# Stepwise edits to an antibody Fv against ThiS

The target is the sulfur carrier protein ThiS from Gammaproteobacteria.

Target sequence: MKIQVNEQVVEVADNTNIERLLLQLDKPLMGSAVAVNQEVITRSQWESYIINEGDNISLFQAIAGG

Starting Fv, numbered sequentially along each chain: VH: EVQLLQSGAELVRPGALVKLSCKASGFTFTDYYIHWVKQRPEQGLEWFGWILPEGGVIIYDPKFQGKASITADTSSNTAYLQLSSLTSEDTAVYYCAGAKDGELYIEYWGQGTSVTVSS VL: DVLMTQTPLSLPVSLGDQASISCRSSQSLLNSNGNNEIEWYLQKPGQSPKLLIYKASNRASGVPDRFSGSGSGTDFTLKISRVEAEDLGVYYCFQSNLLPPTFGGGTKLEIK

The two are predicted to dock like this:
Amino acid sequence: MKIQVNEQVVEVADNTNIERLLLQLDKPLMGSAVAVNQEVITRSQWESYIINEGDNISLFQAIAGG
Amino acid sequence: EVQLLQSGAELVRPGALVKLSCKASGFTFTDYYIHWVKQRPEQGLEWFGWILPEGGVIIYDPKFQGKASITADTSSNTAYLQLSSLTSEDTAVYYCAGAKDGELYIEYWGQGTSVTVSS
Amino acid sequence: DVLMTQTPLSLPVSLGDQASISCRSSQSLLNSNGNNEIEWYLQKPGQSPKLLIYKASNRASGVPDRFSGSGSGTDFTLKISRVEAEDLGVYYCFQSNLLPPTFGGGTKLEIK
Repeated sequence: MKIQVNEQVVEVADNTNIERLLLQLDKPLMGSAVAVNQEVITRSQWESYIINEGDNISLFQAIAGG
Repeated sequence: EVQLLQSGAELVRPGALVKLSCKASGFTFTDYYIHWVKQRPEQGLEWFGWILPEGGVIIYDPKFQGKASITADTSSNTAYLQLSSLTSEDTAVYYCAGAKDGELYIEYWGQGTSVTVSS
Repeated sequence: DVLMTQTPLSLPVSLGDQASISCRSSQSLLNSNGNNEIEWYLQKPGQSPKLLIYKASNRASGVPDRFSGSGSGTDFTLKISRVEAEDLGVYYCFQSNLLPPTFGGGTKLEIK
């Protein structure tokens, strides 16, 4: 299925959760924050939140050099 | 007992820089989002950012990006707010506030720090 | 940004009256978990805000049962069944679910 991550098209498997998405994109779990369609999804929900076709994902990262 | 203890009042001139602190106790600092909220005299509350101290990720309201810099030090259980290029518009009380990871609502508030920008 | 519109701006009451405060959001606050993510805070004069109600209708610890929250979607209400002197101050609704989080403009509860 196709989704957008920070306005870039990304293809993921069906039933991908947020945790798997972060791993697929090689993003650190401890240094990330996620919103799906502007809704903040907290870290404790990432394993249970199933991404849907066409979702708009905003991915925030800690600034390097910290 | 959960506490968010904020630094003392600041009286500063326009163009100055100020760094406010928010020390947490009575809870595991890395389990909480730390929010920052501004309240101008006789005006309402305005959210402008949060930090998740574990990992250091920050989300700003775009309106405050560049004005505000939010940081945290997990070794001292302290969050910081730095305000730059101060103007009279920055005269306000600044609150830090905590929301437990997994919940988005603010549960605990600091006592607030008054910043007065006077020419 | 999600606009949170509170009415009235000022609510003069006599002690013992019932009070009702409205908050309307420009977008639904029903989140992906089925919760309406709206909070109510009371700020008493000279104090920081304090949580009264979370997830539209749940009273925070230590909040008297004369406070109740209701509503869903975009329309929410805070009710105080019998106003006491300690209830005076400014009430804010807040949505924390959609970026950026936003407050209502406040409702001042004051004595007639």

All structures and effects reported here come from computational prediction, not measurement.

## Step 1

Heavy L52->W + I59->M alters two CDR-H2 residues that rest on target R43 and F60, respectively. The variant is a much poorer predicted binder than the starting design, which remains the reference. Both contacts survive and heavy W52 adds target M30, but heavy V57 shifts from target Q61 toward G31. The added bulk may displace the loop.

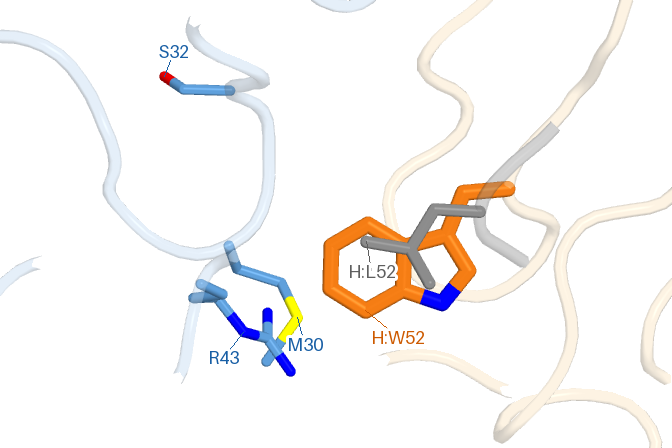
Heavy L52->W near target M30, S32 and R43, with the old side chain gray, the new one orange and the target blue. Only one of the repeated predictions is pictured each time, with dashes for its possible hydrogen bonds; a bond that most other predictions lack is treated as absent in the text.

## Step 2

Light S32->V + L98->N replaces a serine hydrogen-bonded to target E39 and a leucine lying against target Q38 and E39. Computed binding goes down sharply. The complex can no longer be modelled reliably; losing the hydroxyl, the nonpolar contact or both could be responsible.

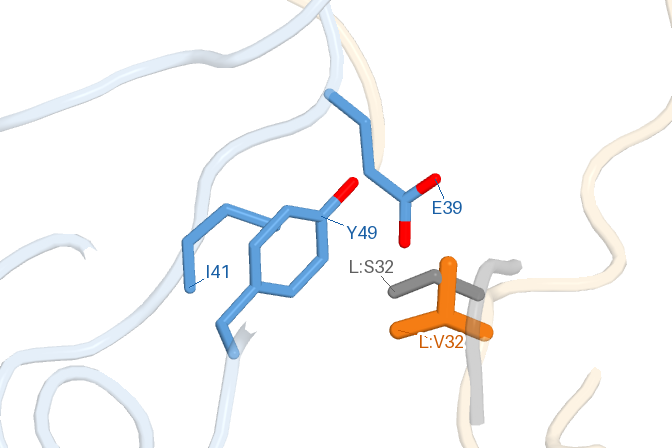
Light S32->V beside target E39, I41 and Y49.

## Step 3

In heavy L104->T + light N31->K, the leucine covers target V40 and T42, while the asparagine only grazes target E39. The pair is predicted to bind worse. Light K31 forms a salt bridge with target E39, but light S32 loses its hydrogen bonds there, and heavy T104 hardly reaches the target. The new charge pair apparently fails to offset these losses.

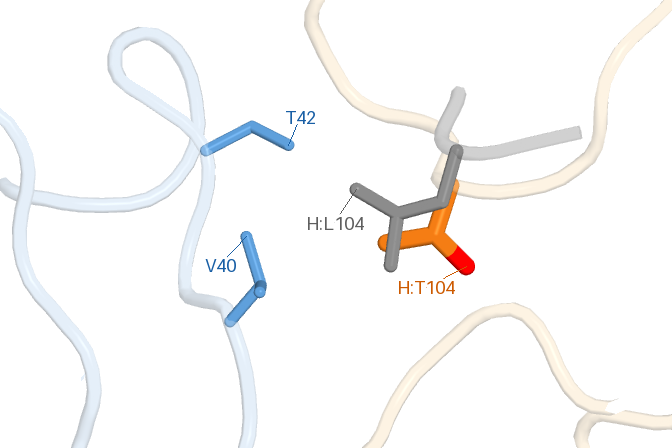
Heavy L104->T beside target V40 and T42.

## Step 4

Heavy V57->N + I59->V edits a valine that spans target S32, A33, F60 and Q61, and an isoleucine on target F60. The combination is predicted to be severely damaging. Heavy N57 hydrogen-bonds to the target S32 backbone but gives up the other three contacts, heavy V59 sits at the edge of contact, and both salt bridges to target R43 disappear. A polar amide probably suits this largely nonpolar patch poorly.

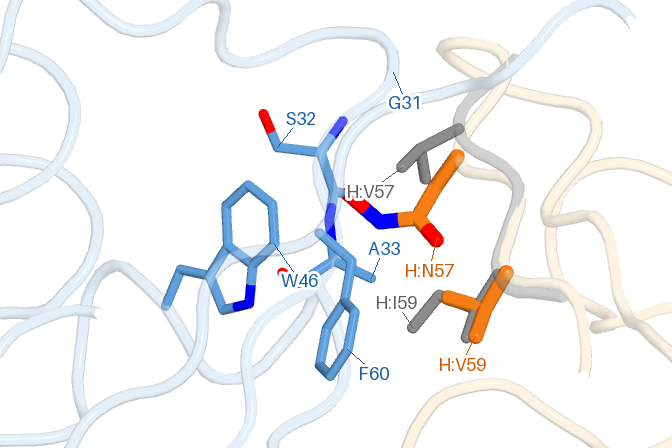
Heavy V57->N + I59->V near target S32, A33 and F60, with the old binder laid onto the new pose.

## Step 5

Heavy V57->A + light L98->I shortens the same valine and reshapes the leucine on target Q38 and E39. Computed binding goes down. Heavy A57 retains only target S32, and light I98 just brushes target Q38. Reduced packing at both sites is a plausible cause.

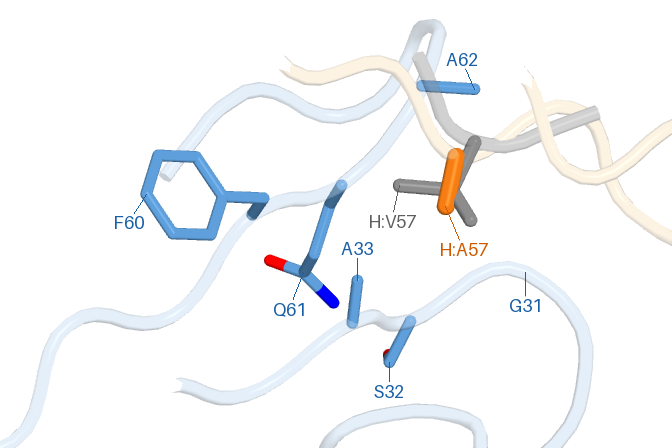
Heavy V57->A facing target S32, A33, F60 and Q61.

## Step 6

Heavy L52->M + D101->W changes two partners of target R43, one packed against it and the other salt-bridged to it. The result is a poorer predicted binder. Heavy W101 lies against the arginine but cannot pair with its charge, and heavy M52 makes only marginal contact. Either change could explain the decline.

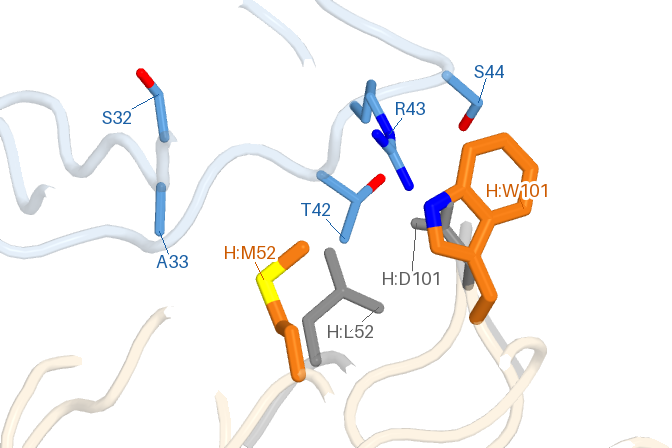
Heavy L52->M + D101->W around target T42, R43 and S44.

## Step 7

Heavy V57->Y + light S32->E replaces the valine over the target A33 and F60 patch and the serine bonded to target E39. This variant is predicted to bind far worse. No dependable pose emerges. The ring may be too large, and the glutamate may repel target E39.

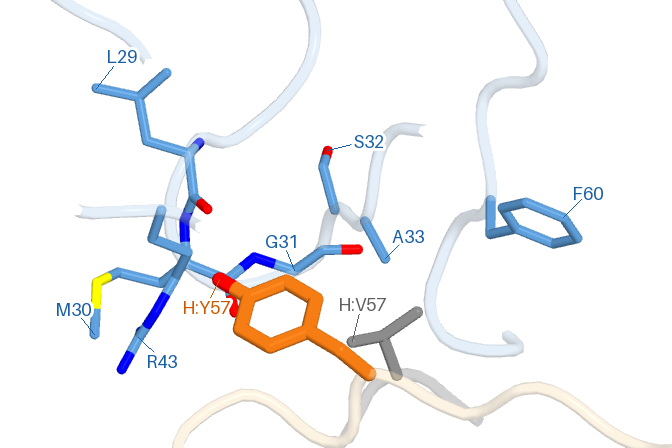
Heavy V57->Y near target S32, A33 and F60, with the variant laid onto the earlier design's pose.

## Step 8

Heavy D101->F + light L99->K replaces the aspartate paired with target R43 and a leucine that contacts target V40 and F60 while bonding to Q38 through its backbone. Computed binding drops steeply. The binding mode becomes uncertain, but a charge placed between two hydrophobic target residues is likely to be costly.

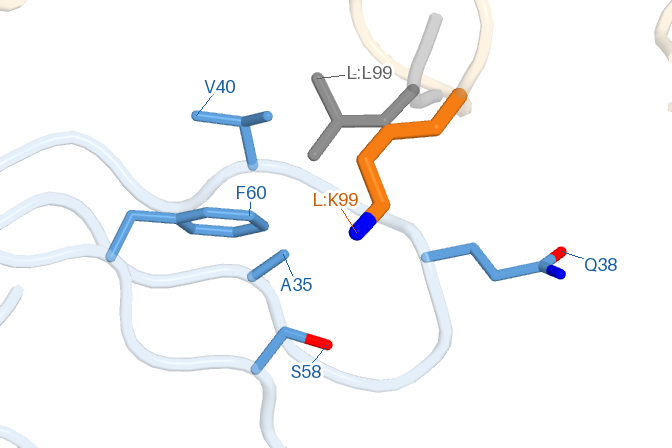
Light L99->K near target Q38, V40 and F60.

## Step 9

Heavy I58->A + I59->V trims one isoleucine with no persistent target contact and another that touches target F60. The pair is predicted to be advantageous and becomes the reference. Heavy V59 keeps that contact, and heavy V57 gains target G31. Smaller side chains may let CDR-H2 settle closer. The same valine appears in step 4, so its effect may depend on its neighbours.

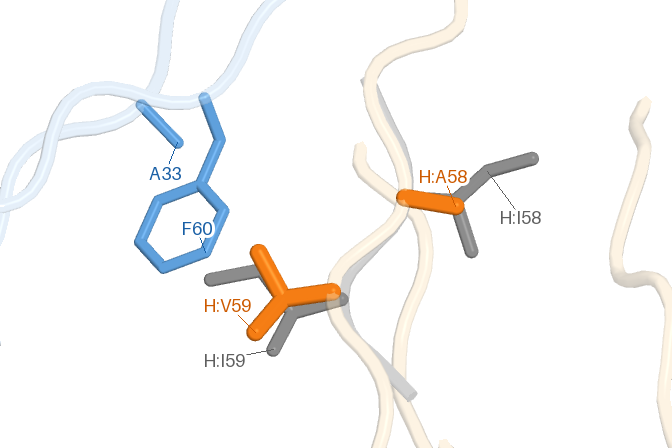
Heavy I58->A + I59->V near target A33 and F60.

## Step 10

In heavy E54->V + light N31->R, the glutamate touches target M30 and pairs with R43, while the asparagine skims target E39. The variant is predicted to bind worse than the new reference. Heavy V54 keeps only the methionine contact. Light R31 reaches target E39 and the V40 backbone, but light N97 and L99 each lose an interaction. As in step 3, a long basic residue here may disturb existing light-chain contacts.

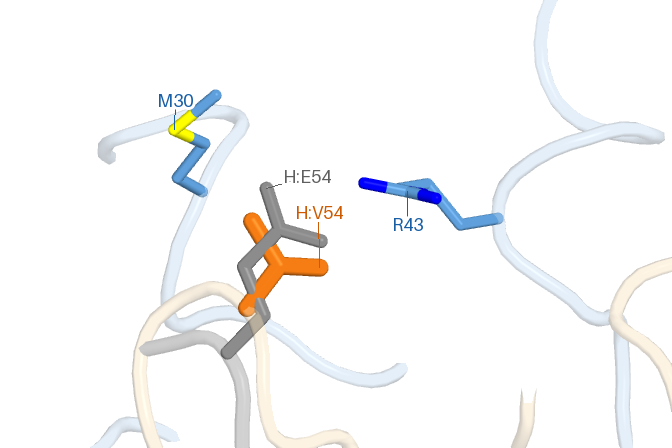
Heavy E54->V beside target M30 and R43.

## Step 11

Heavy V59->L, made alone, enlarges the residue resting on target F60. It is predicted to be damaging. The leucine still meets the ring, but light L99 loses a hydrogen bond to target Q38 while the heavy chain gains bonds to target R43. The longer side chain may shift the whole Fv.

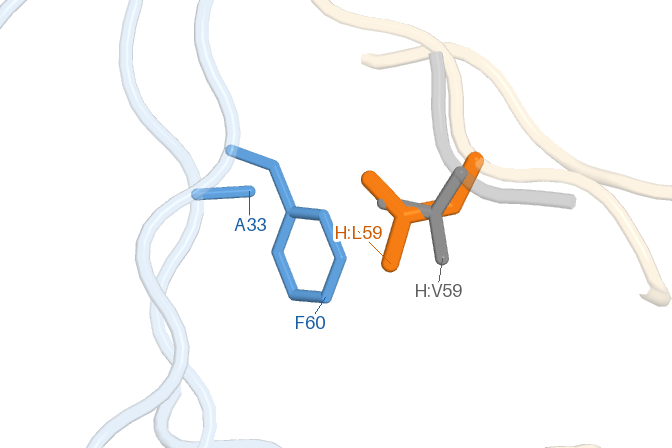
Heavy V59->L beside target A33 and F60.

## Step 12

Heavy G102->D adds a side chain where CDR-H3 only skirts target T42 and S44. Computed binding goes up, and the edit joins the reference. The aspartate makes little direct contact, and heavy E54 and D101 lose their salt bridges to target R43, although heavy E54 gains a backbone hydrogen bond there. These contacts do not explain the gain.

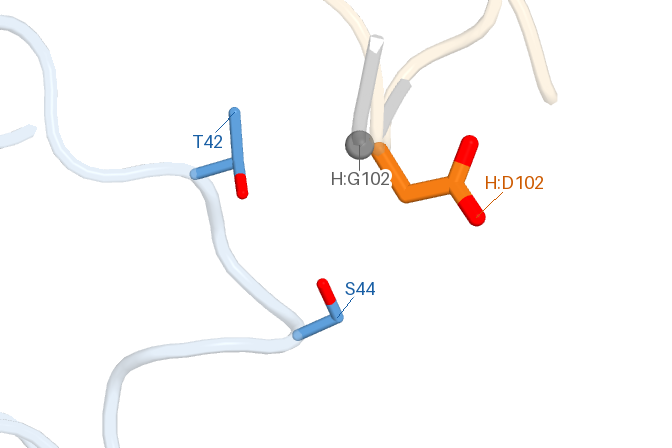
Heavy G102->D near target T42 and S44.

## Step 13

Heavy G56->A + light S32->E changes a glycine at the fringe of target A62 and the serine bonded to target E39. The variant is a poorer predicted binder. Heavy A56 remains peripheral. Light E32 packs against and hydrogen-bonds to target Y49, but its carboxylate lies close to that of target E39, suggesting repulsion in place of the former hydrogen bonds.

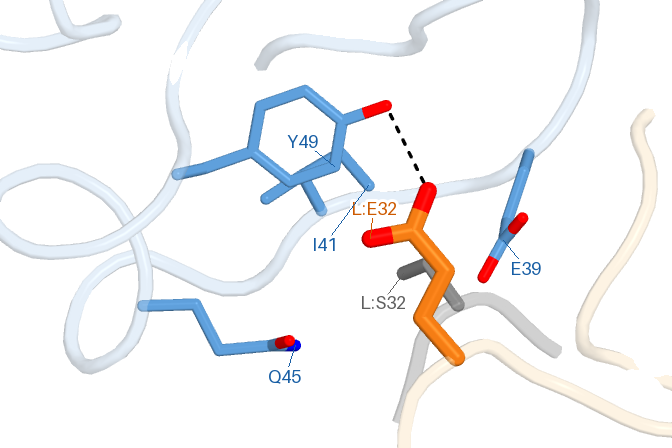
Light S32->E near target E39, Q45 and Y49.

## Step 14

Heavy D101->E + light P101->L lengthens an aspartate now only just touching target T42 and replaces a proline with no lasting target contact. This design is predicted to bind better and becomes the reference. Heavy E101 lies along target T42 and R43, bonds to the arginine's backbone and restores a salt bridge. Heavy D102 gains a hydrogen bond to target S44. The glutamate's extra reach probably helps, though light L101, still without steady contact, could act indirectly.

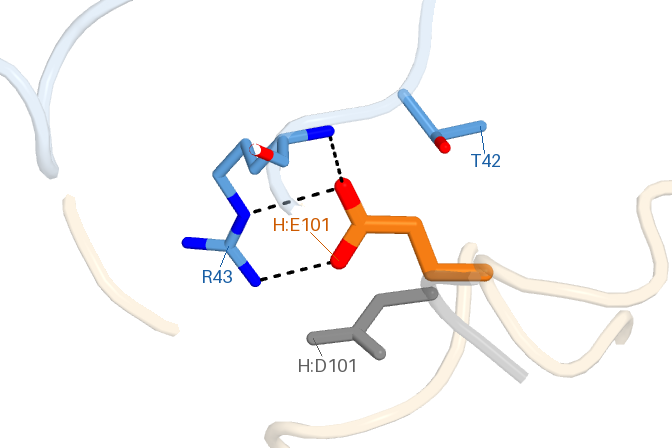
Heavy D101->E beside target T42 and R43.

## Step 15

Heavy W50->I + light L99->M replaces a tryptophan on target A33 and V40 and the leucine on target V40 and F60. Computed binding goes down substantially. Heavy I50 has no consistent target contact, light M99 keeps its backbone bonds but loses target F60, and heavy E101 sheds several interactions. The hydrophobic centre of the interface is probably left underfilled.

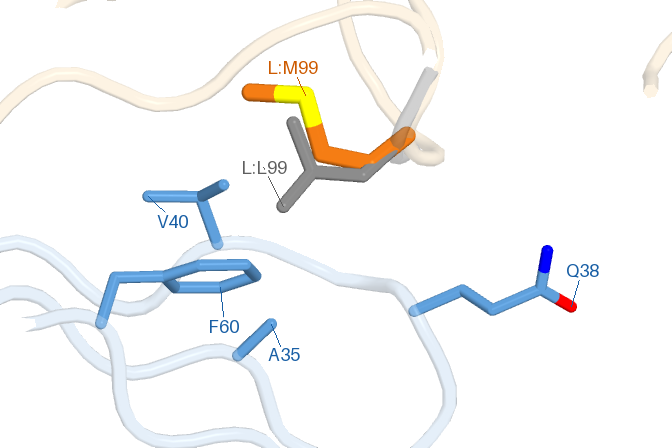
Light L99->M near target Q38, V40 and F60.

## Step 16

Heavy V57->I + V59->I adds one carbon to each of two valines, the first spanning target G31 to A33 and F60 to A62, the second touching target F60. The pair is predicted to bind worse and is not kept. Most of their contacts persist, but heavy I57 loses target A62, heavy W50 leaves target A33, and the heavy E101 salt bridge breaks. Even this small enlargement may crowd the site.

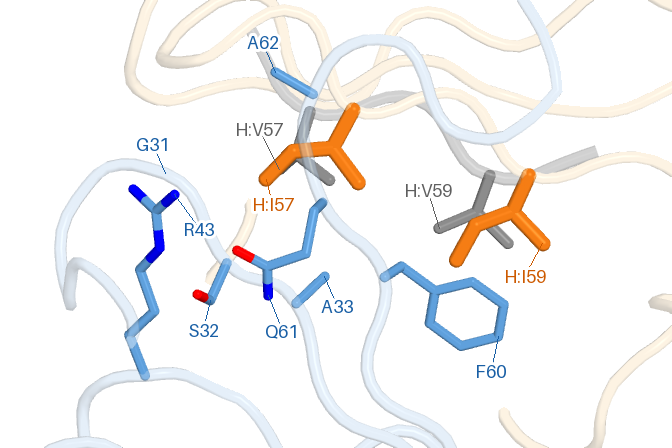
Heavy V57->I + V59->I facing target G31, S32, A33, F60 and A62.

## Final design and target preferences

The best design is that of step 14, carrying heavy I58->A + I59->V + D101->E + G102->D + light P101->L. It is a far better predicted binder than the start, with a confidently modelled interface.

Final sequence: VH: EVQLLQSGAELVRPGALVKLSCKASGFTFTDYYIHWVKQRPEQGLEWFGWILPEGGVAVYDPKFQGKASITADTSSNTAYLQLSSLTSEDTAVYYCAGAKEDELYIEYWGQGTSVTVSS VL: DVLMTQTPLSLPVSLGDQASISCRSSQSLLNSNGNNEIEWYLQKPGQSPKLLIYKASNRASGVPDRFSGSGSGTDFTLKISRVEAEDLGVYYCFQSNLLPLTFGGGTKLEIK

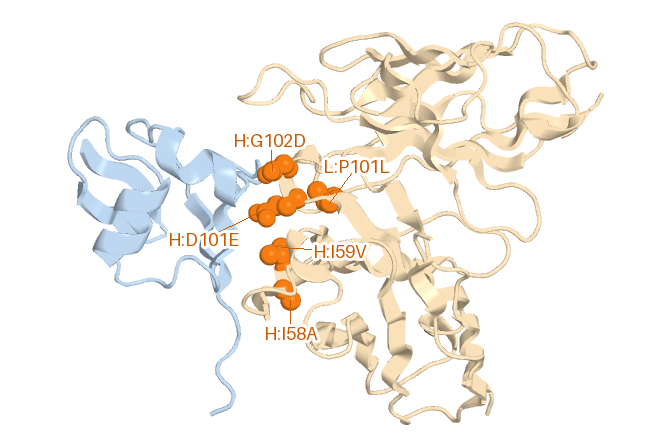
The final complex, with the target pale blue, the binder pale orange and side chains that differ from the start as orange spheres.

The predictions favor closely fitted hydrophobic side chains over target A33, V40 and F60: tryptophan at heavy 50, valines at heavy 57 and 59, and leucine at light 99. Around target T42 to S44, they favor glutamate at heavy 101 and aspartate at heavy 102, with the leucines at heavy 52 and 104 retained. Along target Q38 to V40, the preferred designs keep the backbone bonds of light N97 and L99, the packing of light L98, and a small hydrogen-bond donor at light 32.

The computed results argue against extra bulk in CDR-H2, polar or charged groups on the hydrophobic patch, an acid facing target E39, and long basic residues at light 31. Only heavy V59->L and G102->D are tested alone, so the other preferences are inferences from paired edits.